A phenylalanine on a β-strand lies amid threonine, valine and several lysines at the binding site of this target, the single-stranded DNA-binding protein from Eubacteriales. The binder is a helical miniprotein of 94 residues. None of its versions has been made or tested, so every structure and binding effect here is a prediction.

Target sequence: MNTVNLIGRLTKDPDISFININGESKKIAKYVLAVDRMGSKEADFILCSVIDKGAEWIENNIKKASRIGIVGSIHTSTYEKNGVSVIKTEIKVKEQYFA

Starting binder: MTEEEVIRILEGYRDDERLSPADRRLVELSLEEYEETGDYRYLFLAAEAAYGQGFAEAMQAFAQFARENGIKLSADDYIDASDVVEEKLKRIEA

The two are predicted to dock like this:
Amino acid sequence: MNTVNLIGRLTKDPDISFININGESKKIAKYVLAVDRMGSKEADFILCSVIDKGAEWIENNIKKASRIGIVGSIHTSTYEKNGVSVIKTEIKVKEQYFA
Amino acid sequence: MTEEEVIRILEGYRDDERLSPADRRLVELSLEEYEETGDYRYLFLAAEAAYGQGFAEAMQAFAQFARENGIKLSADDYIDASDVVEEKLKRIEA
């Protein structure tokens, strides 16, 4: 099971672009969600992405400081910088709601 | 993670063509604001500019530095600081 449920606010306007999947151009929205820790001043900053209809919803409805709820899954990947592998962790979003 | 190490990493992204010109300017302006004020919110802004494009190293460096130095930042701290820098960015591009 790989399921994450978060409520938070966007740190800035979402990044809207297009990616190619199996020869099809698909819209993708990327954003960082600031999630407050209960009983603390601190927040966690979570990298999120969503494609297709979810990206359109974000583009049309959501901006910096918007509060949303998401359901998605944790995905990891790597990239290299100066010969060193860097692991990044992000949420592939499946559901998004006004919160 | 030292402050100097964090700044060095972020300066690398300021100059990195994998970031858009706008994101590179955001890193640059945020670092300048940090240098002028000493306010860690602007160091955080610089890190997030690269992080939002998938460069996790930037946020990992800042987060480790913040943890080791007892720096606690809220969503409001970030959003408030971003308003300052974004206003400056608009004036430059106007």
């Amino acid at each position: 099971m790989n399921t994450v449920n978060l409520i938070g606010r966007l740190t800035k306007d979402p990044d809207i672009s297009f990616i190619n999947i199996n020869g099809e151009s698909k819209k993708i929205a990327k954003y960082v969600l600031a999630v407050d820790r209960m009983g603390s001043k601190e927040a966690d900053f979570i990298l999120c992405s969503v494609i297709d209809k979810g990206a359109e919803w974000i583009e049309n409805n959501i901006k910096k400081a918007s509060r949303i709820g998401i359901v998605g899954s944790i995905h990891t990947s790597t990239y290299e910088k100066n010969g060193v592998s860097v692991i990044k962790t992000e949420i592939k979003v499946k559901e998004q709601y006004f919160a | 993670m030292t402050e100097e190490e964090v700044i060095r990493i972020l300066e690398g992204y300021r100059d990195d063509e994998r970031l858009s010109p706008a994101d590179r300017r955001l890193v640059e302006l945020s670092l300048e604001e940090y240098e002028e004020t000493g306010d860690y919110r602007y160091l955080f802004l610089a890190a997030e500019a690269a992080y939002g494009q998938g460069f996790a190293e930037a946020m990992q460096a800042f987060a480790q530095f913040a943890r080791e130095n007892g720096i606690k930042l809220s969503a409001d701290d970030y959003i408030d600081a971003s308003d300052v820098v974004e206003e400056k960015l608009k004036r430059i591009e106007a």

Every edit is to the binder, and each mutant is compared with the parent, the best design so far.

## Mutant 1: p.Glu48Phe

In helix 3, binder Glu48 hydrogen-bonds to target Thr11, forms a salt bridge with Lys12 and rests against Val32. Is p.Glu48Phe good or bad for predicted binding?

Bad. The mutant cannot be placed reliably on the target. Phenylalanine is bulkier and makes neither polar bond, which probably explains the loss.

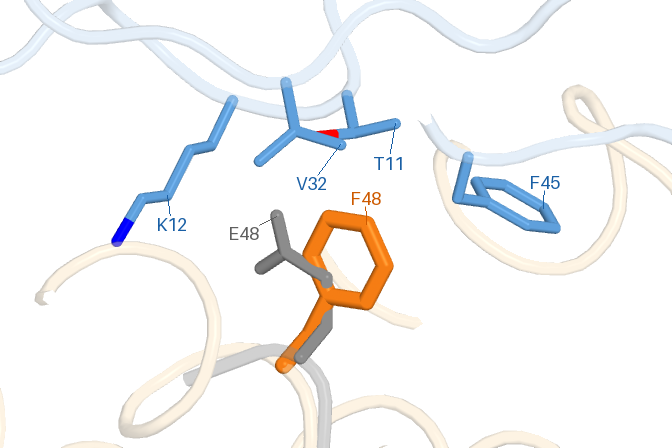
The p.Glu48Phe edit near target Thr11, Lys12, Val32 and Phe45, with the old side chain gray, the new one orange and target residues blue. Dashes in these pictures mark polar contacts in a single prediction; the description keeps to bonds found in a majority of the models.

## Mutant 2: p.Tyr13Arg and p.Asp76Tyr

Binder Tyr13, in helix 1, leans on target Lys81, while Asp76, in helix 5, pairs with target Arg9. Can this double mutant out-bind the parent in the model?

No, it falls short, and its docking is uncertain. Arginine could repel the lysine, and tyrosine gives up a salt bridge, so either edit may be responsible.

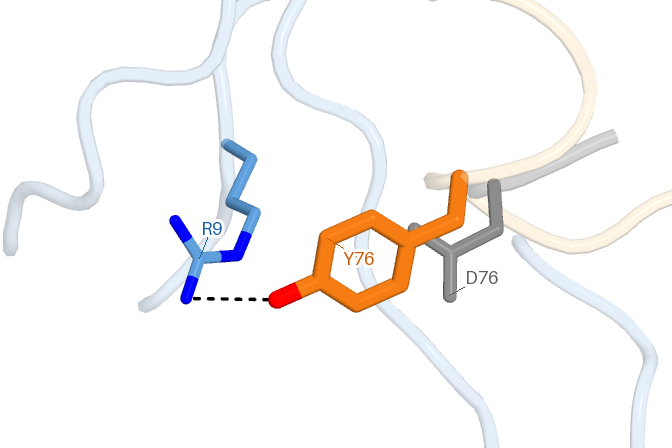
The p.Asp76Tyr edit beside target Arg9.

## Mutant 3: p.Ser82Thr

Binder Ser82, in helix 5, hydrogen-bonds to target Lys64. Should p.Ser82Thr be considered a predicted gain-of-binding variant?

No, it is about neutral and is not kept. Threonine retains the hydroxyl and its bond, so its extra methyl apparently adds little, although binder Ile79 now also touches that lysine.

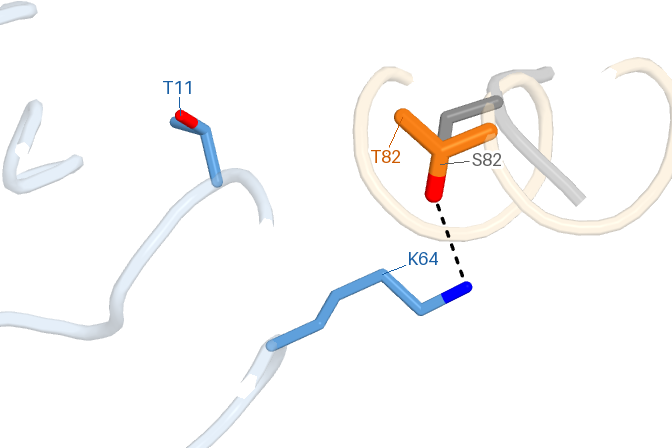
The p.Ser82Thr edit with target Thr11 and Lys64.

## Mutant 4: p.Phe55Tyr and p.Asp83Ser

Binder Phe55, in a loop, lies against target Tyr79, and Asp83, in helix 5, forms a salt bridge with target Lys64. Are these edits expected to help or hurt binding?

They hurt, leaving no dependable model of the complex. The lost charge is a plausible cause, but so is the hydroxyl added to the ring.

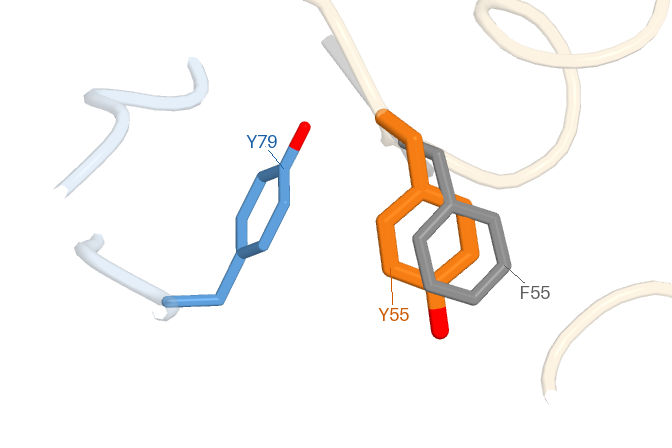
The p.Phe55Tyr edit beside target Tyr79.

## Mutant 5: p.Ile79Leu

Binder Ile79, in helix 5, touches only target Ala65. Can p.Ile79Leu beat the parent's predicted binding?

Yes, it can, and it becomes the parent. Leucine reaches target Arg9, Thr11 and Lys64 as well as Ala65. Elsewhere, binder Tyr51 meets target Phe45, and binder Ser74 gains a backbone hydrogen bond with target Lys41. Moving the branch one carbon outward seems to fit this surface better without changing size.

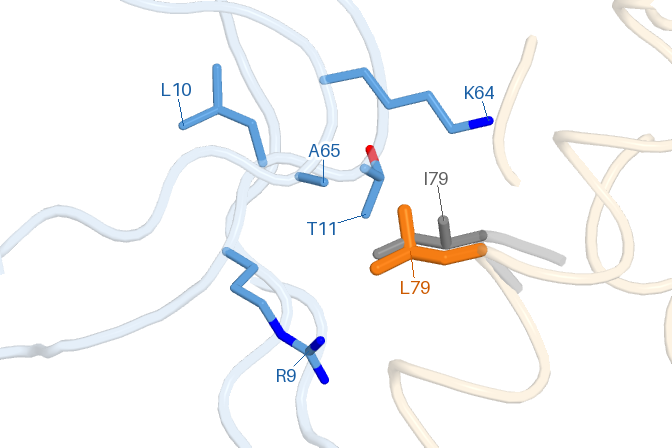
The p.Ile79Leu edit among target Arg9, Leu10, Thr11, Lys64 and Ala65.

## Mutant 6: p.Ala75Asp

Binder Ala75, in helix 5, hydrogen-bonds through its backbone to target Asp36. Does p.Ala75Asp count as a predicted gain of binding?

No, it loses heavily, and no convincing arrangement emerges. A larger, negative side chain so near the target's aspartate probably brings repulsion or crowding.

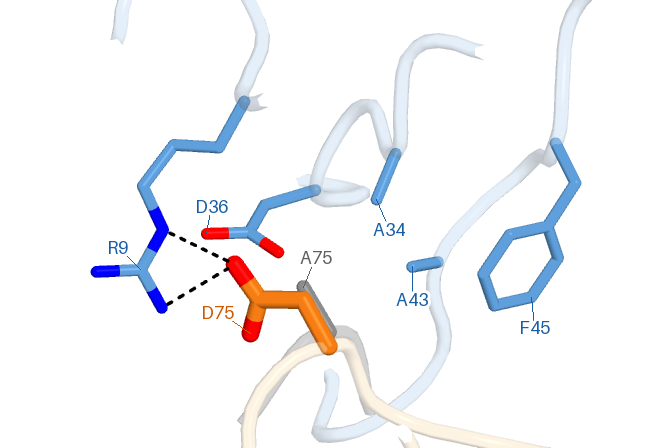
The p.Ala75Asp edit near target Arg9, Ala34, Asp36, Ala43 and Phe45.

## Mutant 7: p.Phe55Met and p.Ser82His

Binder Phe55 contacts target Tyr79, and binder Ser82 bonds to target Lys64. Is this pair of edits good or bad for modelled binding?

Good, and both pass into the parent. His82 keeps the hydrogen bond and also lies against target Lys12 and Lys64. Met55 only grazes target Tyr79, but binder Glu57 gains contacts there, while binder Leu73 and Ser74 lose backbone bonds to the target. Histidine's broader contact may contribute, though neither edit is isolated.

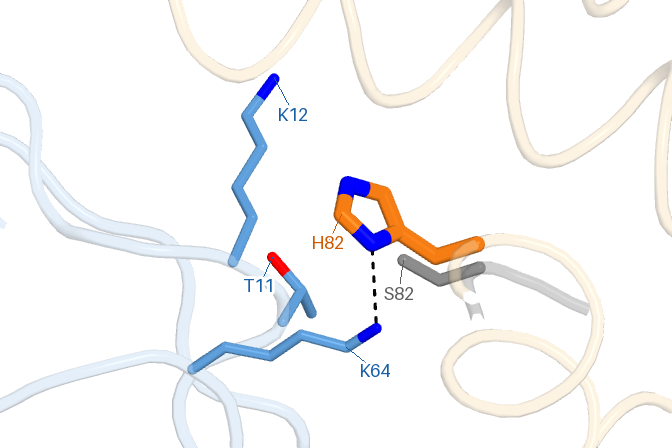
The p.Ser82His edit with target Thr11, Lys12 and Lys64.

## Mutant 8: p.Asp39Ser and p.Glu48Trp

Binder Asp39 sits in a loop without a lasting target contact, whereas Glu48 engages target Thr11, Lys12 and Val32. Is this mutant expected to out-bind the parent?

No, it falls far short and cannot be docked with confidence. Suspicion falls on the tryptophan, since it replaces the residue at the interface.

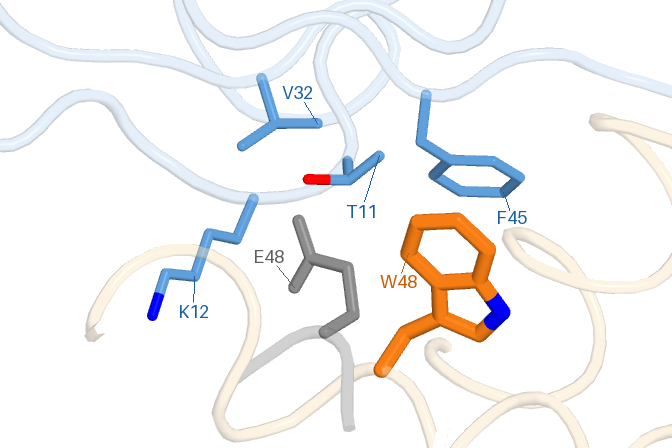
The p.Glu48Trp edit near target Thr11, Lys12, Val32 and Phe45.

## Mutant 9: p.Asp23Thr and p.Glu48Trp

Binder Asp23, in helix 2, shares target Lys12 with Glu48 as a salt-bridge partner, but also sits near target Asp15. Should changing both be considered a predicted gain?

No, it is a large loss, with no trustworthy placement. Any relief of repulsion is presumably outweighed by removing two partners of the lysine and adding a bulky ring.

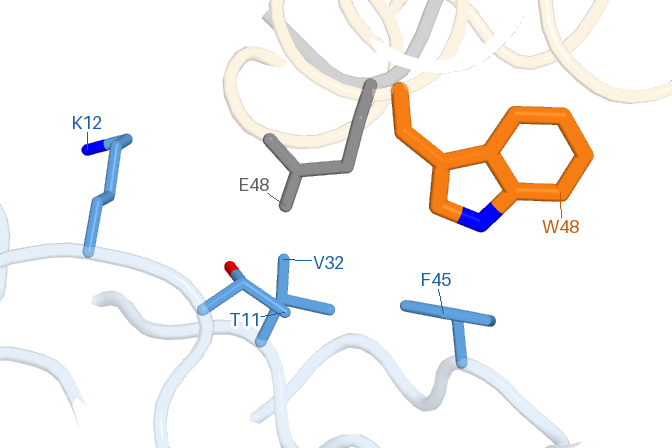
The p.Glu48Trp edit with target Thr11, Lys12, Val32 and Phe45.

## Mutant 10: p.Glu48Ser and p.Glu86Lys

Binder Glu48 bonds to target Thr11 and Lys12, and Glu86, in helix 5, pairs with target Lys64. Are these edits good or bad for computed binding?

Very bad. Neither new residue holds a contact with the target. Serine is probably too short to reach, suggesting that bulk is not the only hazard at binder position 48, although the charge reversal may share the blame.

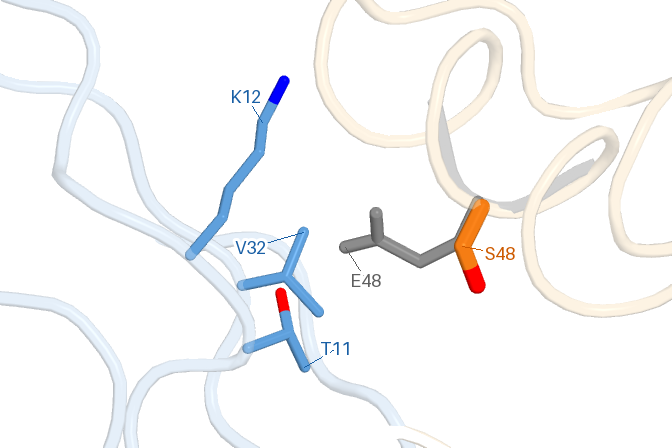
The p.Glu48Ser edit near target Thr11, Lys12 and Val32.

## Mutant 11: p.Glu48Trp

Here binder Glu48, with its contacts to target Thr11, Lys12 and Val32, is the only residue changed. Can p.Glu48Trp alone out-bind the parent in the prediction?

No, it falls far behind, and its position on the target is unresolved. This edit is therefore enough to account for mutants 8 and 9. Glutamate's combination of reach and polar bonding appears hard to replace.

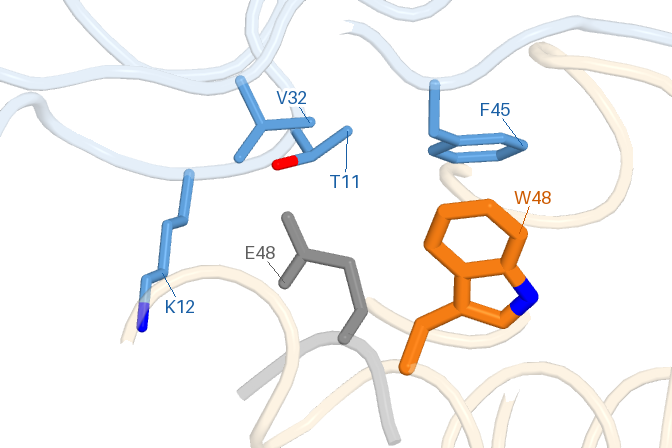
The p.Glu48Trp edit beside target Thr11, Lys12, Val32 and Phe45.

## Mutant 12: p.Lys72Leu and p.Leu79Asp

Binder Lys72, in a loop, rests against target Glu42, while Leu79 covers target Thr11, Lys64 and Ala65. Is this a predicted gain-of-binding variant?

No, it loses a great deal, and the model finds no reliable fit. Burying aspartate in place of leucine is likely costly even near a lysine, but losing the positive charge beside target Glu42 could also matter.

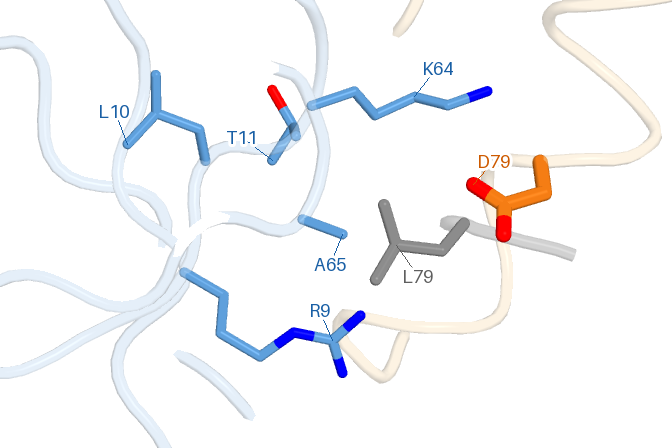
The p.Leu79Asp edit among target Arg9, Leu10, Thr11, Lys64 and Ala65.

## Mutant 13: p.Tyr51Asn and p.Tyr78Ala

Binder Tyr51, in helix 3, touches target Val32, Phe45 and Leu47 and hydrogen-bonds to the backbone of the latter two. Binder Tyr78, in helix 5, meets target Thr11. Are these edits predicted to be good or bad for binding?

Bad. Asn51 merely brushes target Leu47, while Ala78 still contacts Thr11 and adds Phe45. Binder Leu73 gains contacts, but Glu48 loses its salt bridge and Glu57 some of its hold on target Tyr79. Asparagine seems too short to do tyrosine's double job, though the edits are not separated.

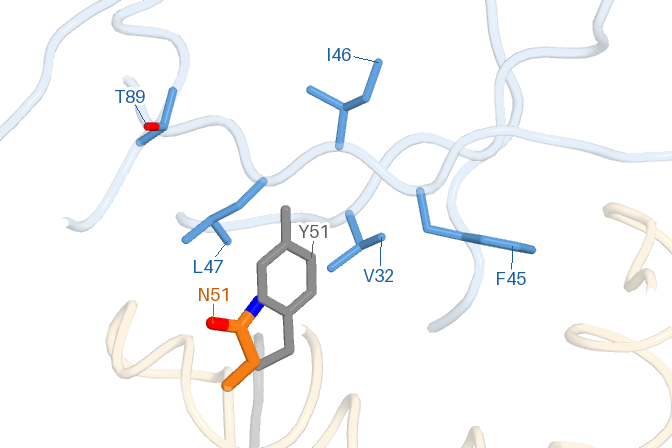
The p.Tyr51Asn edit with target Val32, Phe45, Ile46, Leu47 and Thr89.

## Mutant 14: p.His82Gln

Binder His82 lies against target Lys12 and Lys64 and hydrogen-bonds to the latter. Can p.His82Gln surpass the parent's modelled binding?

No, it falls far short. Yet glutamine keeps those contacts and adds a bond to the backbone of target Thr11. Binder Glu48 does lose its salt bridge with target Lys12, but the contacts do not readily explain so large a drop.

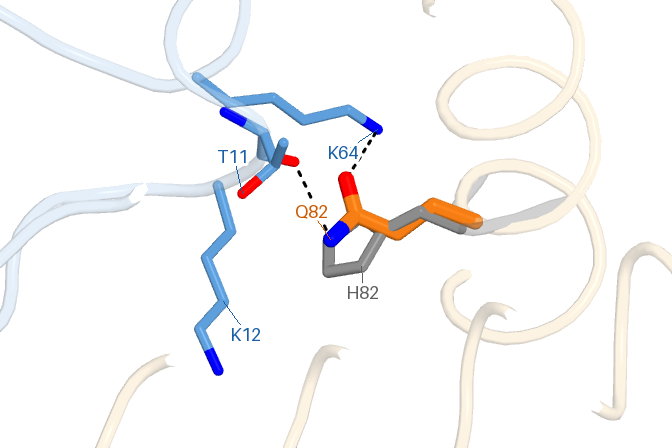
The p.His82Gln edit with target Thr11, Lys12 and Lys64.

## Mutant 15: p.Ala56Trp and p.Gln60Phe

In helix 4, binder Ala56 touches target Lys88 and bonds through its backbone to target Tyr79. Binder Gln60 hydrogen-bonds to the backbone of target Ile87. Should this mutant be considered a predicted gain?

No, it is a large loss. Trp56 reaches target Leu47, Lys88 and Thr89, and Phe60 meets Val86, but both original hydrogen bonds vanish, as does one from binder Tyr13 to target Lys81. Despite new contacts elsewhere, the rings may force the binder to shift unfavorably.

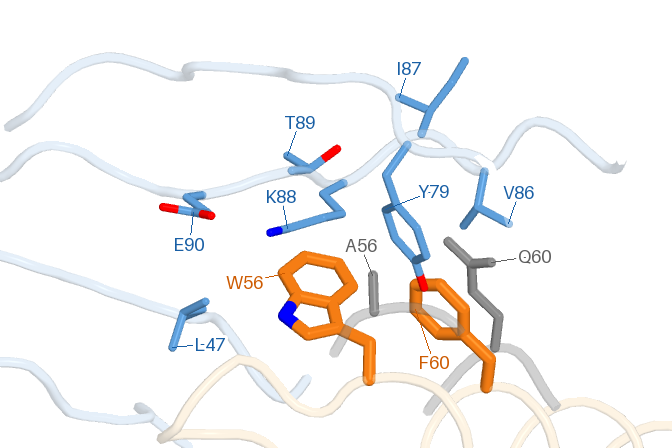
The p.Ala56Trp and p.Gln60Phe edits near target Leu47, Tyr79, Val86, Ile87, Lys88 and Thr89.

## Mutant 16: p.Ser74Phe

Binder Ser74, in a loop, makes only glancing contact with target Lys41 and Phe45. Is p.Ser74Phe good or bad for expected binding?

Bad. The ring settles against target Lys41 and Glu42, and binder Leu73 regains a backbone bond with target Ala43. These gains leave the loss unexplained, though a charged loop may be a poor setting for a hydrophobic ring.

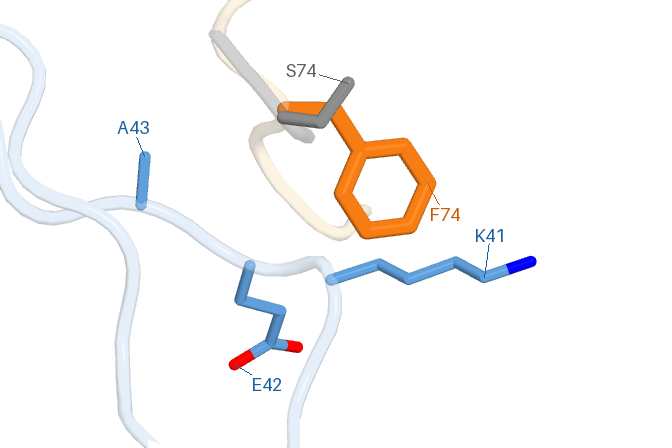
The p.Ser74Phe edit beside target Lys41, Glu42 and Ala43.

## Mutant 17: p.Glu86Arg

Binder Glu86 forms a salt bridge with target Lys64. Can p.Glu86Arg out-bind the parent in the model?

No, it roughly ties, so the parent stays. Arginine puts a positive charge near the lysine at little apparent cost, perhaps because binder His82 and Asp83 already engage it. This points to p.Glu48Ser as the likelier problem in mutant 10.

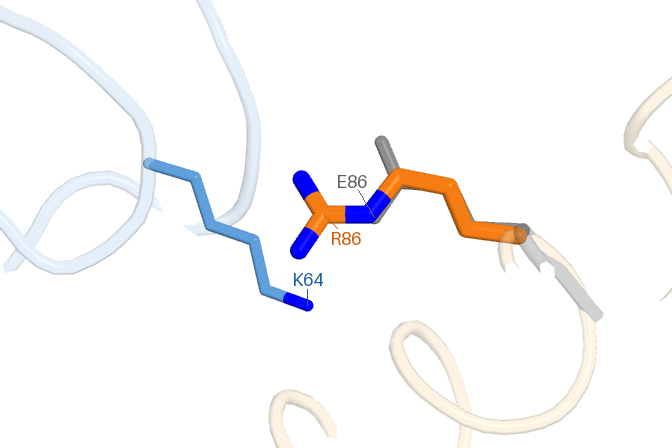
The p.Glu86Arg edit beside target Lys64.

## Mutant 18: p.Gln53Ala and p.Met55Phe

Binder Gln53, in helix 3, hydrogen-bonds to target Asp15, and Met55 scarcely reaches target Tyr79. Is this pair a predicted gain-of-binding variant?

Yes, it gains, and both edits are kept. Ala53 has no lasting contact, while Phe55 again lies against target Tyr79. Binder Tyr13 moves its hydrogen bond from target Lys81 to Tyr79 and rests against that ring, as Glu57 loses some contact there. Binder Gly12 gains a backbone bond to target Lys81. The aromatic cluster may help, but the credit cannot be divided between the edits.

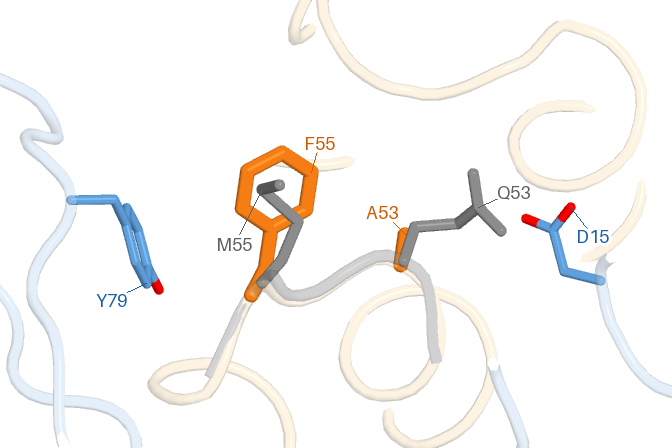
The p.Met55Phe and p.Gln53Ala edits with target Asp15 and Tyr79.

## The overall result

Mutant 18 is the best design, with a confidently modelled interface and far better predicted binding than the start. It carries p.Gln53Ala, p.Ile79Leu and p.Ser82His, with the original Phe55 restored.

Final binder: MTEEEVIRILEGYRDDERLSPADRRLVELSLEEYEETGDYRYLFLAAEAAYGAGFAEAMQAFAQFARENGIKLSADDYLDAHDVVEEKLKRIEA

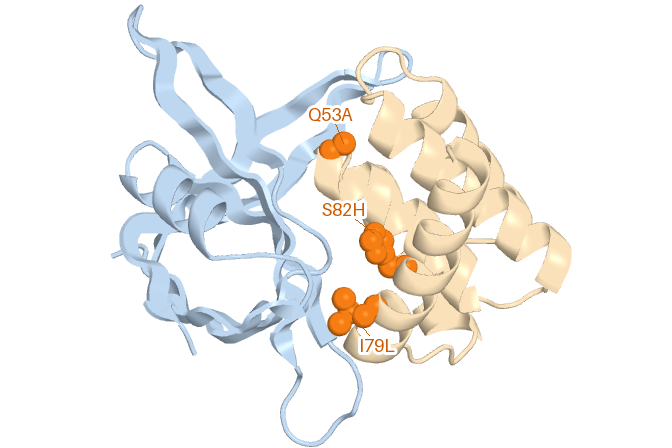
The final complex, with the target pale blue, the binder pale orange and side chains that differ from the start as orange spheres.

## What the target wants

The predictions favor glutamate at binder position 48, bonding to target Thr11 and lying against Val32, although its Lys12 salt bridge is absent from the final model. Near target Lys64, they favor leucine over isoleucine at binder position 79 and histidine over glutamine at 82. Binder position 86 tolerates arginine as well as glutamate.

With less certainty, because these positions changed only in paired edits, they favor tyrosine at binder position 51 against target Phe45 and Leu47, and binder Tyr13 and Phe55 around target Tyr79. The same holds for a small residue at binder position 56, and for binder Asp23, Asp76 and Asp83 facing target Lys12, Arg9 and Lys64 respectively.

The predictions disfavor aromatic rings at binder positions 48 and 74, or at 56 and 60 together, and aspartate at 75 and probably 79. On this surface, extra contacts alone do not ensure better predicted binding.